# Side-chain swaps in a nanobody against an HNH domain-containing protein

The starting design is a 119-residue nanobody (VHH), modelled against an HNH domain-containing protein, or possibly one domain of it.

Target sequence: MTFRNKKLLDIARGQACVMCGNQDDTVVAAHSNLLEHGKGRGLKAHDGMHAWLCYVCHTEYDQGNKMDKAERREYILTAICKTYMELWNKELIGVK

Starting nanobody: EVQLVESGGGVVQPGGSLRLSCAASGSITNPDGGAWYRQAPGKQRELVALIFKYGSTYSADSVKGRFTISRVNAKDTVYLQMNSLRPEDTALYYCYMDEWANFISNQYWGQGTLVTVSS

The two are predicted to dock like this:
């Protein structure tokens, strides 16, 4: 079952991009494009597999041609980890 | 503790060039990328140029073709080459770097270096 949580994704609004620090109105919860994260044709990855990215970084990840497959994988995994730690450090997620 | 120090700002005539440098006072290990931002009085800070870890670059439309960001591999120094400067480029220019190590994400901002483009 694909994990979906709209509140988790909505938190990204107003946050800084974890990869470049840009904090403008373009920052969104950008989903991973990795299949092991639940990505499919017409299906976004699990909502937990997202990163706070501004338009520039999101576009480079989704549509850029400068990263090979391994570099793209490392990029999004790093961004997800940074986002997770920001969520935790800001006390936006926790363990019940 | 890491601090970023910008240099290379100053007063220059329209059409002139400046090269900004940003160096870390400490050691940054495995930086994910670097960027230059600017803020003119009364305006919001805006992204000017970005260099990704893997070498690709972005420049804002307002400076595309005139400003080039670069970095020497394995160095914690980022440059902004500014050519064909215009009065509207007058602003305080800030560098940004971050590092990612052991699930610690540290974001560093410089103090800014002033660029004034005027006759």
């Amino acid at each position: 079952m694909t994990f979906r949580n709209k509140k988790l994704l909505d938190i990204a609004r107003g946050q800084a991009c974890v990869m470049c620090g840009n904090q403008d109105d373009t920052v969104v919860a950008a989903h991973s494009n990795l299949l092991e994260h639940g990505k499919g044709r017409g299906l976004k990855a699990h909502d937990g597999m997202h990163a706070w990215l501004c338009y520039v970084c999101h576009t480079e990840y989704d549509q850029g041609n400068k990263m090979d497959k391994a570099e793209r994988r490392e990029y999004i995994l790093t961004a997800i980890c940074k986002t997770y730690m920001e969520l935790w450090n800001k006390e936006l997620i926790g363990v019940k | 503790e890491v601090q970023l120090v910008e240099s290379g700002g100053g007063v220059v005539q329209p059409g002139g060039s400046l090269r900004l440098s940003c160096a870390a006072s400490g050691s940054i290990t495995n930086p994910d990328g670097g960027a230059w931002y600017r803020q003119a009085p009364g305006k919001q800070r805006e992204l000017v140029a970005l260099i990704f870890k893997y070498g690709s670059t972005y420049s804002a439309d307002s400076v595309k073709g005139r400003f080039t960001i670069s970095r020497v591999n394995a160095k914690d120094t980022v440059y902004l080459q500014m050519n064909s400067l215009r009065p509207e480029d007058t602003a305080l220019y800030y560098c940004y770097m971050d590092e990612w190590a052991n699930f610690i994400s540290n974001q560093y901002w410089g103090q800014g270096t002033l660029v004034t483009v005027s006759s």

Every structure and outcome here is computed, and no affinity has been measured. Numbering runs sequentially along each chain and follows no antibody scheme.

The nanobody sits across loops and helices of the target. Its framework Tyr37, with Leu50 of CDR2 and Tyr96 of CDR3, meets the target loop from Cys20 to Asn22, while Asp32 of CDR1 lies against target Met19. Elsewhere in CDR2, Phe52, Tyr54, Ser56 and Tyr58 cover target Val56, Cys57, Glu60, Lys66, Met67 and Tyr75, and Lys53 pairs with target Glu74. CDR3 lays Trp100, Phe103 and Ser105 along the target helix bearing Thr78, Cys81 and Lys82. That lysine forms salt bridges with the nanobody's Asp32 and Asp98.

Each mutant is made from, and compared with, the best design so far, called the template. Swaps are always in the nanobody.

## Asp32→Ser

Relative to the template, Asp32→Ser greatly weakens the predicted association. Asp32 rests on target Met19 and pairs with target Lys82, whereas the mutant has no reliable pose. Serine is shorter and uncharged, so it probably cannot replace those contacts in this template. Asp32 stays.

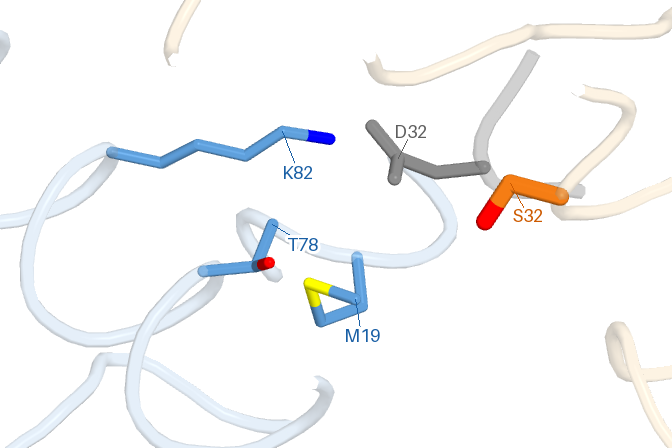
Asp32→Ser near target Met19, Thr78 and Lys82, with the old side chain in gray, the new one in orange and target residues in blue. Throughout, dashed lines are the polar contacts of just the one model drawn; the text counts only contacts that most of the models share.

## Tyr96→Gln

With Tyr96→Gln, the mutant is predicted to bind far worse than the template. The tyrosine covers target Cys20 and Gly21 and hydrogen-bonds to the Gly21 backbone. With glutamine, the model finds no convincing placement. An amide can form hydrogen bonds but likely makes a poor substitute for a broad ring against this loop. The swap is dropped.

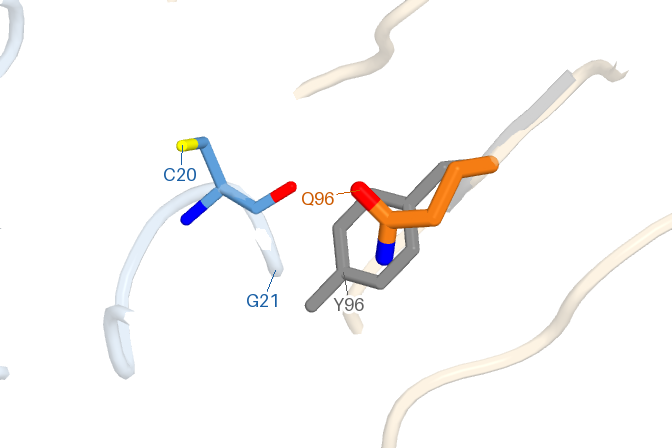
Tyr96→Gln laid onto the earlier design's pose, beside target Cys20 and Gly21.

## Asp98→Asn

After Asp98→Asn, predicted affinity holds about level. The aspartate's salt bridge to target Lys82 gives way to a hydrogen bond from asparagine to the target Met19 backbone. The amide is similar in size and can donate a hydrogen bond, so one polar contact may simply offset the other. The template keeps Asp98.

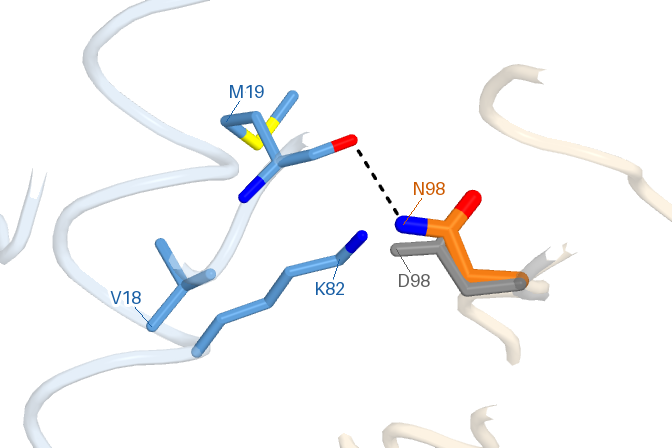
Asp98→Asn with target Val18, Met19 and Lys82.

## Ser105→Gln

Ser105→Gln sharply weakens the modelled association. The small serine fits against target Lys82, and the glutamine mutant cannot be placed with confidence. A longer side chain may crowd this spot, though no dependable structure confirms that. Ser105 is retained.

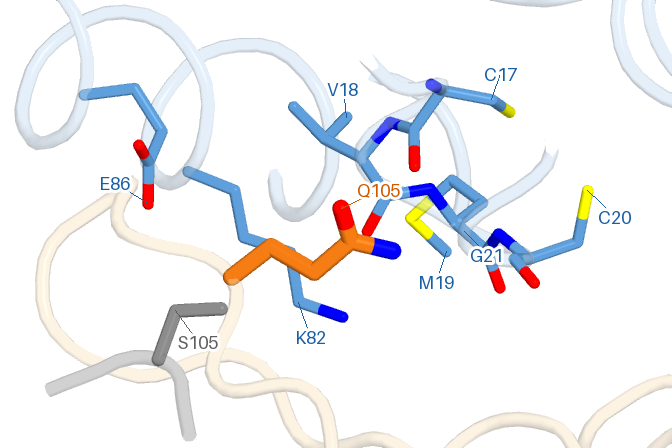
Ser105→Gln laid onto the earlier design's pose, near target Cys17 through Gly21, Lys82 and Glu86.

## Leu50→Pro

The Leu50→Pro mutant is expected to bind much worse than the template. Leucine gives target Cys20 a nonpolar partner, while the proline mutant yields no trustworthy pose. Proline has less reach and lacks a backbone NH, so it could both remove packing and distort the nanobody's strand. Leu50 stays.

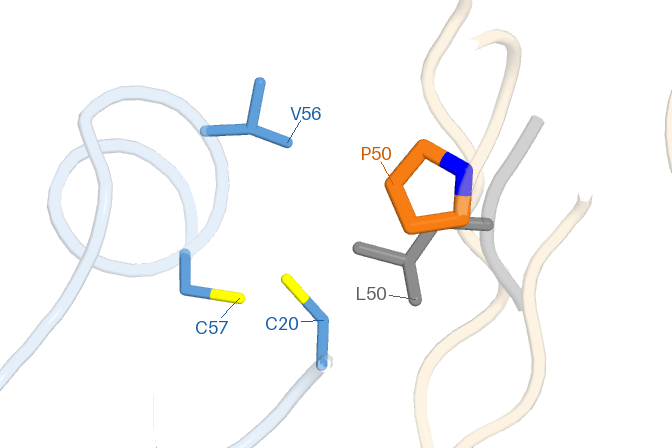
Leu50→Pro with target Cys20, Val56 and Cys57.

## Gly33→Val + Glu99→Asp

With Gly33→Val + Glu99→Asp, predicted affinity increases. Neither original residue has a steady target contact. Val33 now sits against target Cys20, and Asp99 just grazes target Lys82. The nanobody's Leu47 gains contact with target Asn22, and its Trp100 settles on target Met19 and hydrogen-bonds to that residue's backbone.

In exchange, the salt bridges from Asp32 to target Lys82 and from Lys53 to target Glu74 disappear, as does Phe52's contact with target Tyr75. Closer packing on the loop plausibly outweighs these losses, but the two swaps arrive together and neither can take the credit alone. This mutant becomes the template.

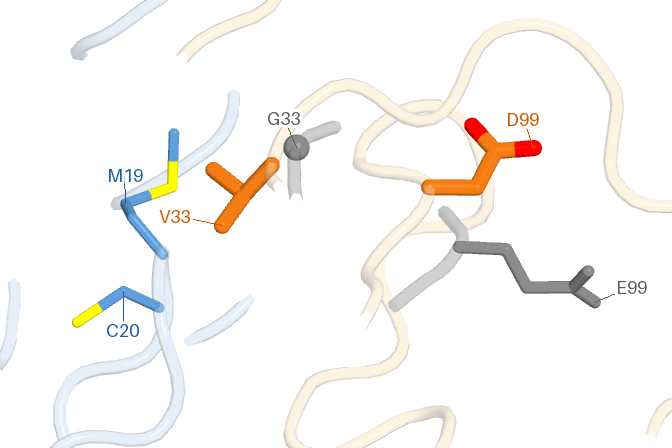
Gly33→Val + Glu99→Asp with target Met19 and Cys20.

## Ser56→Gly

Against the new template, Ser56→Gly greatly weakens the computed association. The serine hydrogen-bonds to target Glu60, while glycine only brushes target Glu60 and Lys66. Losing a hydroxyl that suits the carboxylate is the likely cost, perhaps along with a looser CDR2 backbone. Ser56 is kept.

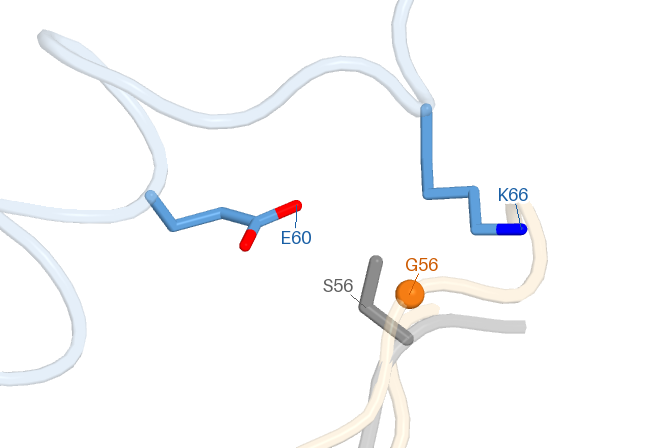
Ser56→Gly with target Glu60 and Lys66.

## Val33→Tyr

Val33→Tyr is predicted to bind far worse than the template. Valine fits against target Cys20, but the tyrosine mutant has no settled position on the target. The space probably accepts a compact branched group and is too tight for a phenol ring. Val33 remains.

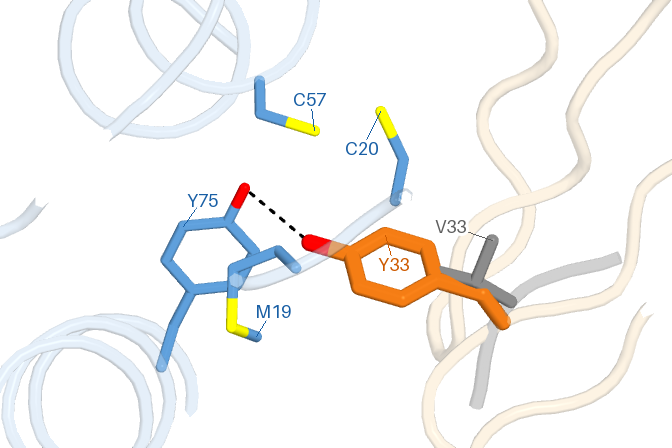
Val33→Tyr with target Met19, Cys20, Cys57 and Tyr75.

## Phe52→Asn + Ser56→Lys

As a result of Phe52→Asn + Ser56→Lys, predicted affinity falls steeply. In the template, Phe52 lies on target Cys57 and Glu60, and Ser56 hydrogen-bonds to the same glutamate. The mutant gives no reliable pose. Lysine could in principle pair with target Glu60, but it also puts a positive charge near target Lys66, and asparagine gives up the ring's surface. Either swap could be responsible, and both are dropped.

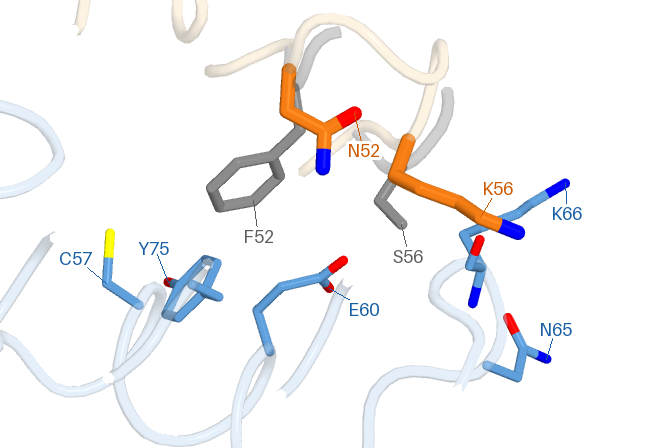
Phe52→Asn + Ser56→Lys laid onto the earlier design's pose, near target Cys57, Glu60, Asn65, Lys66 and Tyr75.

## Phe52→Ser

Phe52→Ser on its own severely weakens the predicted association. The ring that covers target Cys57 and Glu60 is gone, and again no credible pose emerges. This suggests that the target helix needs a large nonpolar face here, which neither serine nor asparagine supplies. Phe52 stays.

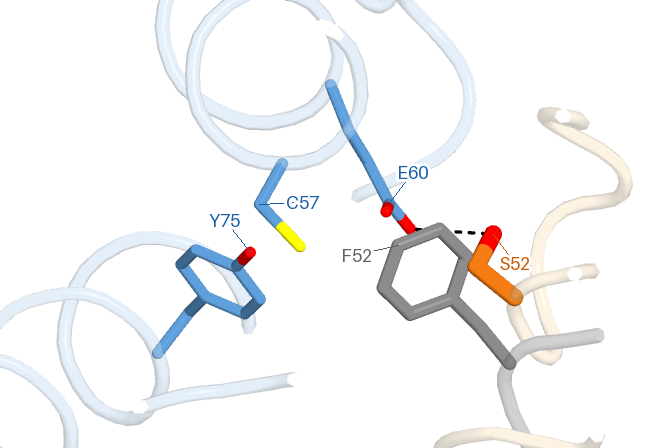
Phe52→Ser with target Cys57, Glu60 and Tyr75.

## Asp98→Glu

Versus the template, Asp98→Glu binds worse in the model. Glutamate preserves the salt bridge to target Lys82. The nanobody's Tyr96 gains a hydrogen bond to the target Cys20 backbone, while its Leu47 loses target Asn22. With charge unchanged, the extra methylene may nudge the interface into a poorer fit. The swap is not carried forward.

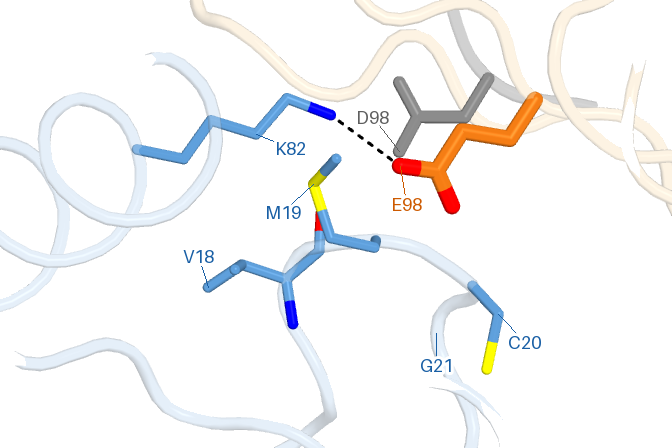
Asp98→Glu with target Val18 through Gly21 and Lys82.

## Asp99→Ala

Asp99→Ala lowers the predicted affinity. The aspartate has only a glancing contact with target Lys82, and alanine has no steady contact at all. The mutant even adds packing from Phe52 to target Tyr75 and from Ser105 to target Lys82, so the contacts do not explain the decline. Aspartate might help shape CDR3 or attract the lysine from a distance. It is retained.

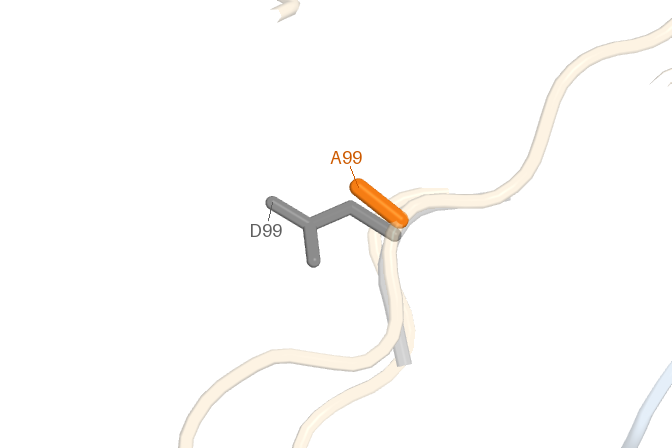
Asp99→Ala, with no target residue close enough to be drawn.

## Phe103→Ala + Ile104→Arg

Together, Phe103→Ala + Ile104→Arg greatly weaken the modelled association. Phe103 covers target Thr78 and Cys81, and the Ile104 backbone hydrogen-bonds to target Lys82. The mutant cannot be confidently positioned. Alanine strips a ring from the helix, and arginine may bring positive charge near the lysine, but their effects cannot be separated. The template is unchanged.

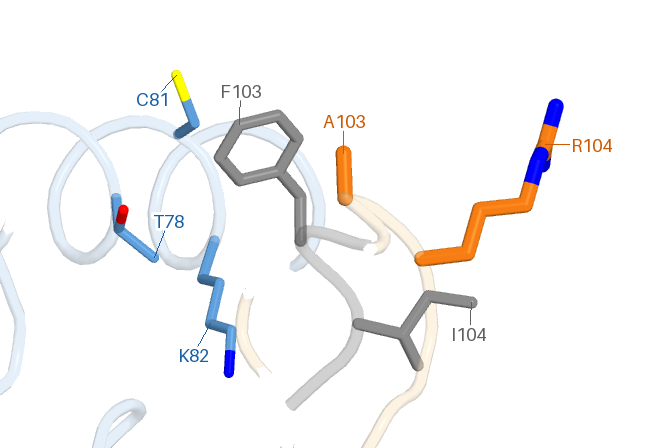
Phe103→Ala + Ile104→Arg with target Thr78, Cys81 and Lys82.

## Asp98→Asn alongside Val33 and Asp99

On this template, Asp98→Asn is predicted to bind better. As before, a salt bridge to target Lys82 is traded for a hydrogen bond to the target Met19 backbone. Now Asp32 also regains its salt bridge to target Lys82, and both Asp32 and Val33 touch target Met19. Trp100 gives up its packing and hydrogen bond there, and Leu47 leaves target Asn22.

The same swap is about neutral in the starting design, so its value appears to depend on its neighbours. Position 98 seems to suit a short polar residue without needing a charge. Asn98 joins the template.

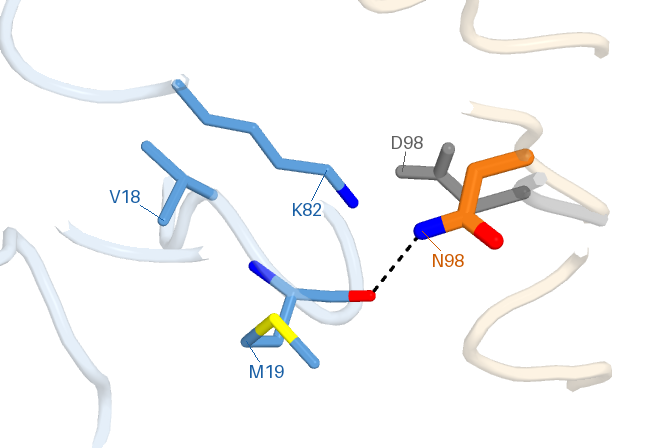
Asp98→Asn with target Val18, Met19 and Lys82.

## Ser56→Gly alongside Asn98

With Ser56→Gly, computed affinity decreases. Here the serine both hydrogen-bonds to target Glu60 and rests against target Lys66, and glycine scarcely reaches either. The penalty is milder than before, but it again points to the missing hydroxyl. Ser56 stays.

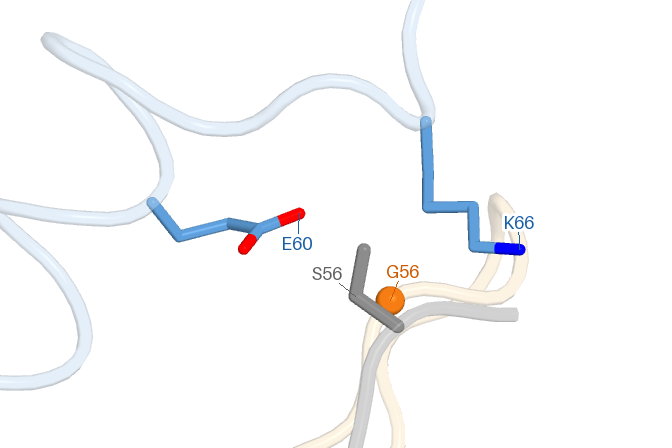
Ser56→Gly with target Glu60 and Lys66.

## Tyr96→Leu

Tyr96→Leu greatly weakens the predicted association. Tyrosine spans target Cys20 and Gly21, whereas leucine only skims Cys20. The nanobody's Tyr37 also loses its packing on target Asn22, although Tyr54 picks up target Tyr75. Since both polar glutamine and nonpolar leucine fare badly, the ring's flat shape and reach are probably what this loop needs. Tyr96 is kept.

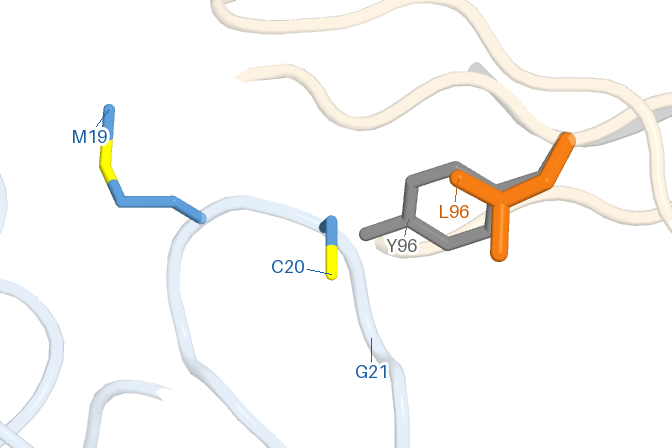
Tyr96→Leu with target Met19, Cys20 and Gly21.

## Tyr54→Trp

Compared with the template, Tyr54→Trp is expected to bind better. Tyrosine lies against target Met67 and Glu71 and hydrogen-bonds to target Glu74. Tryptophan keeps Met67, trades the other two for packing on target Glu60, Lys66 and Tyr75, and hydrogen-bonds to Glu60. The indole seems well matched, offering a wide nonpolar face and an NH donor for the carboxylate.

Elsewhere, Leu47 regains target Asn22, Leu50 reaches target Val56, and Tyr96 hydrogen-bonds to the target Gly21 backbone. Asp32 and Val33 lose target Met19, and Asp32 loses its salt bridge to target Lys82. Trp54 is carried forward.

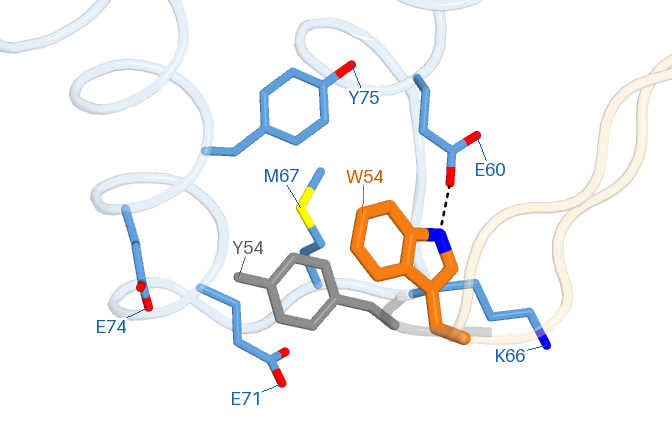
Tyr54→Trp with target Glu60, Lys66, Met67, Glu71, Glu74 and Tyr75.

## Leu50→Arg

Leu50→Arg causes a large drop in predicted affinity. Leucine now bridges target Cys20 and Val56, and the arginine mutant has no dependable pose. A long, charged side chain likely fits poorly between these nonpolar residues. Taken with proline, this suggests a need for a medium-sized hydrophobic residue that suits the strand. Leu50 remains.

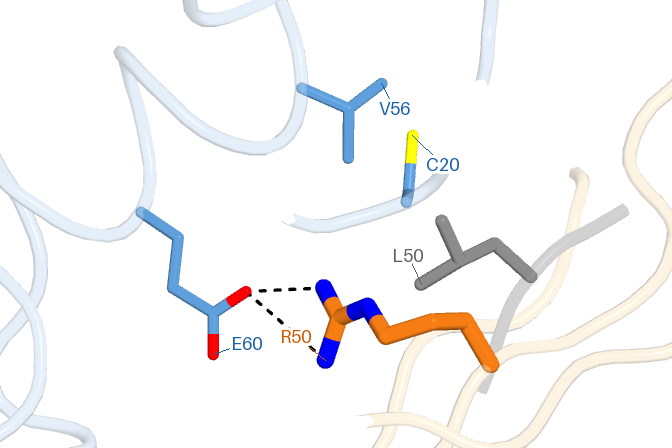
Leu50→Arg with target Cys20, Val56 and Glu60.

## Ser56→Gly alongside Trp54

Relative to the template, Ser56→Gly greatly weakens the modelled association. The serine's hydrogen bond to target Glu60 is lost, leaving glycine in faint contact with target Lys66, and Phe103 slips off target Thr78. Trp54 apparently cannot compensate, despite offering the glutamate another donor in the template. Ser56 is retained.

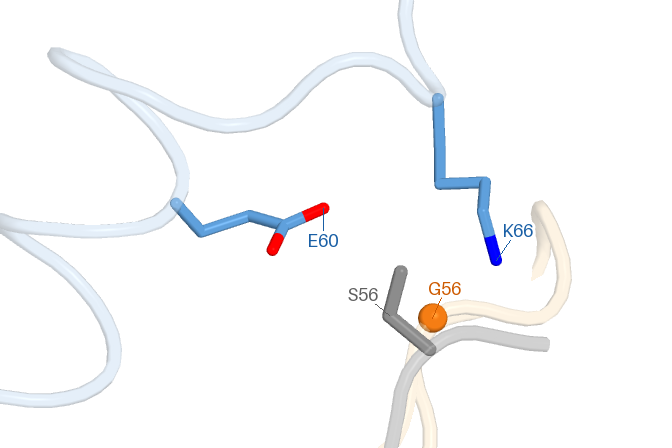
Ser56→Gly with target Glu60 and Lys66.

## The resulting design

The best design overall carries Gly33→Val + Tyr54→Trp + Asp98→Asn + Glu99→Asp. It is predicted to bind far better than the starting nanobody, and its modelled interface is moderately confident.

Final nanobody: EVQLVESGGGVVQPGGSLRLSCAASGSITNPDVGAWYRQAPGKQRELVALIFKWGSTYSADSVKGRFTISRVNAKDTVYLQMNSLRPEDTALYYCYMNDWANFISNQYWGQGTLVTVSS

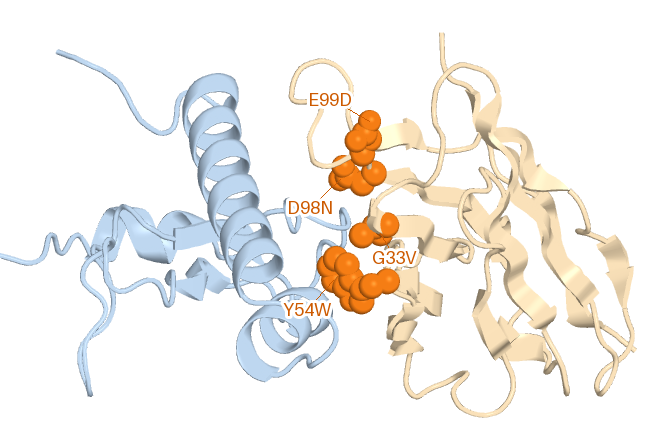
The whole final complex, with the target in pale blue, the nanobody in pale orange and side chains that differ from the start as orange spheres.

## What the target asks of a binder

At the target loop from Met19 to Asn22, the predictions favor close packing and hydrogen bonds to the backbone. That means the flat ring of Tyr96, the aliphatic Leu50 and a compact residue at nanobody position 33, where valine arrives only as part of a pair. Tyr37 and Leu47 also hold this loop but are untested.

Around target Glu60, the predictions favor aromatic surface and neutral donors: Phe52 for packing, Ser56 for its hydroxyl and Trp54 for both. On the target helix from Tyr75 to Lys82, Trp100 and Phe103 provide the cover, though neither is swapped alone.

Salt bridges look less important, since none of the original ones persists in the final model. Short polar residues are still favored at nanobody positions 98 and 99, although neither shows a firm contact in that model. Serine at 32 and glutamine at 105 fare badly in the starting design.

The predictions argue against giving up the ring at nanobody position 52 or 96, placing proline or arginine at 50, adding a large ring at 33, lengthening the acid at 98, or reducing Ser56 to glycine.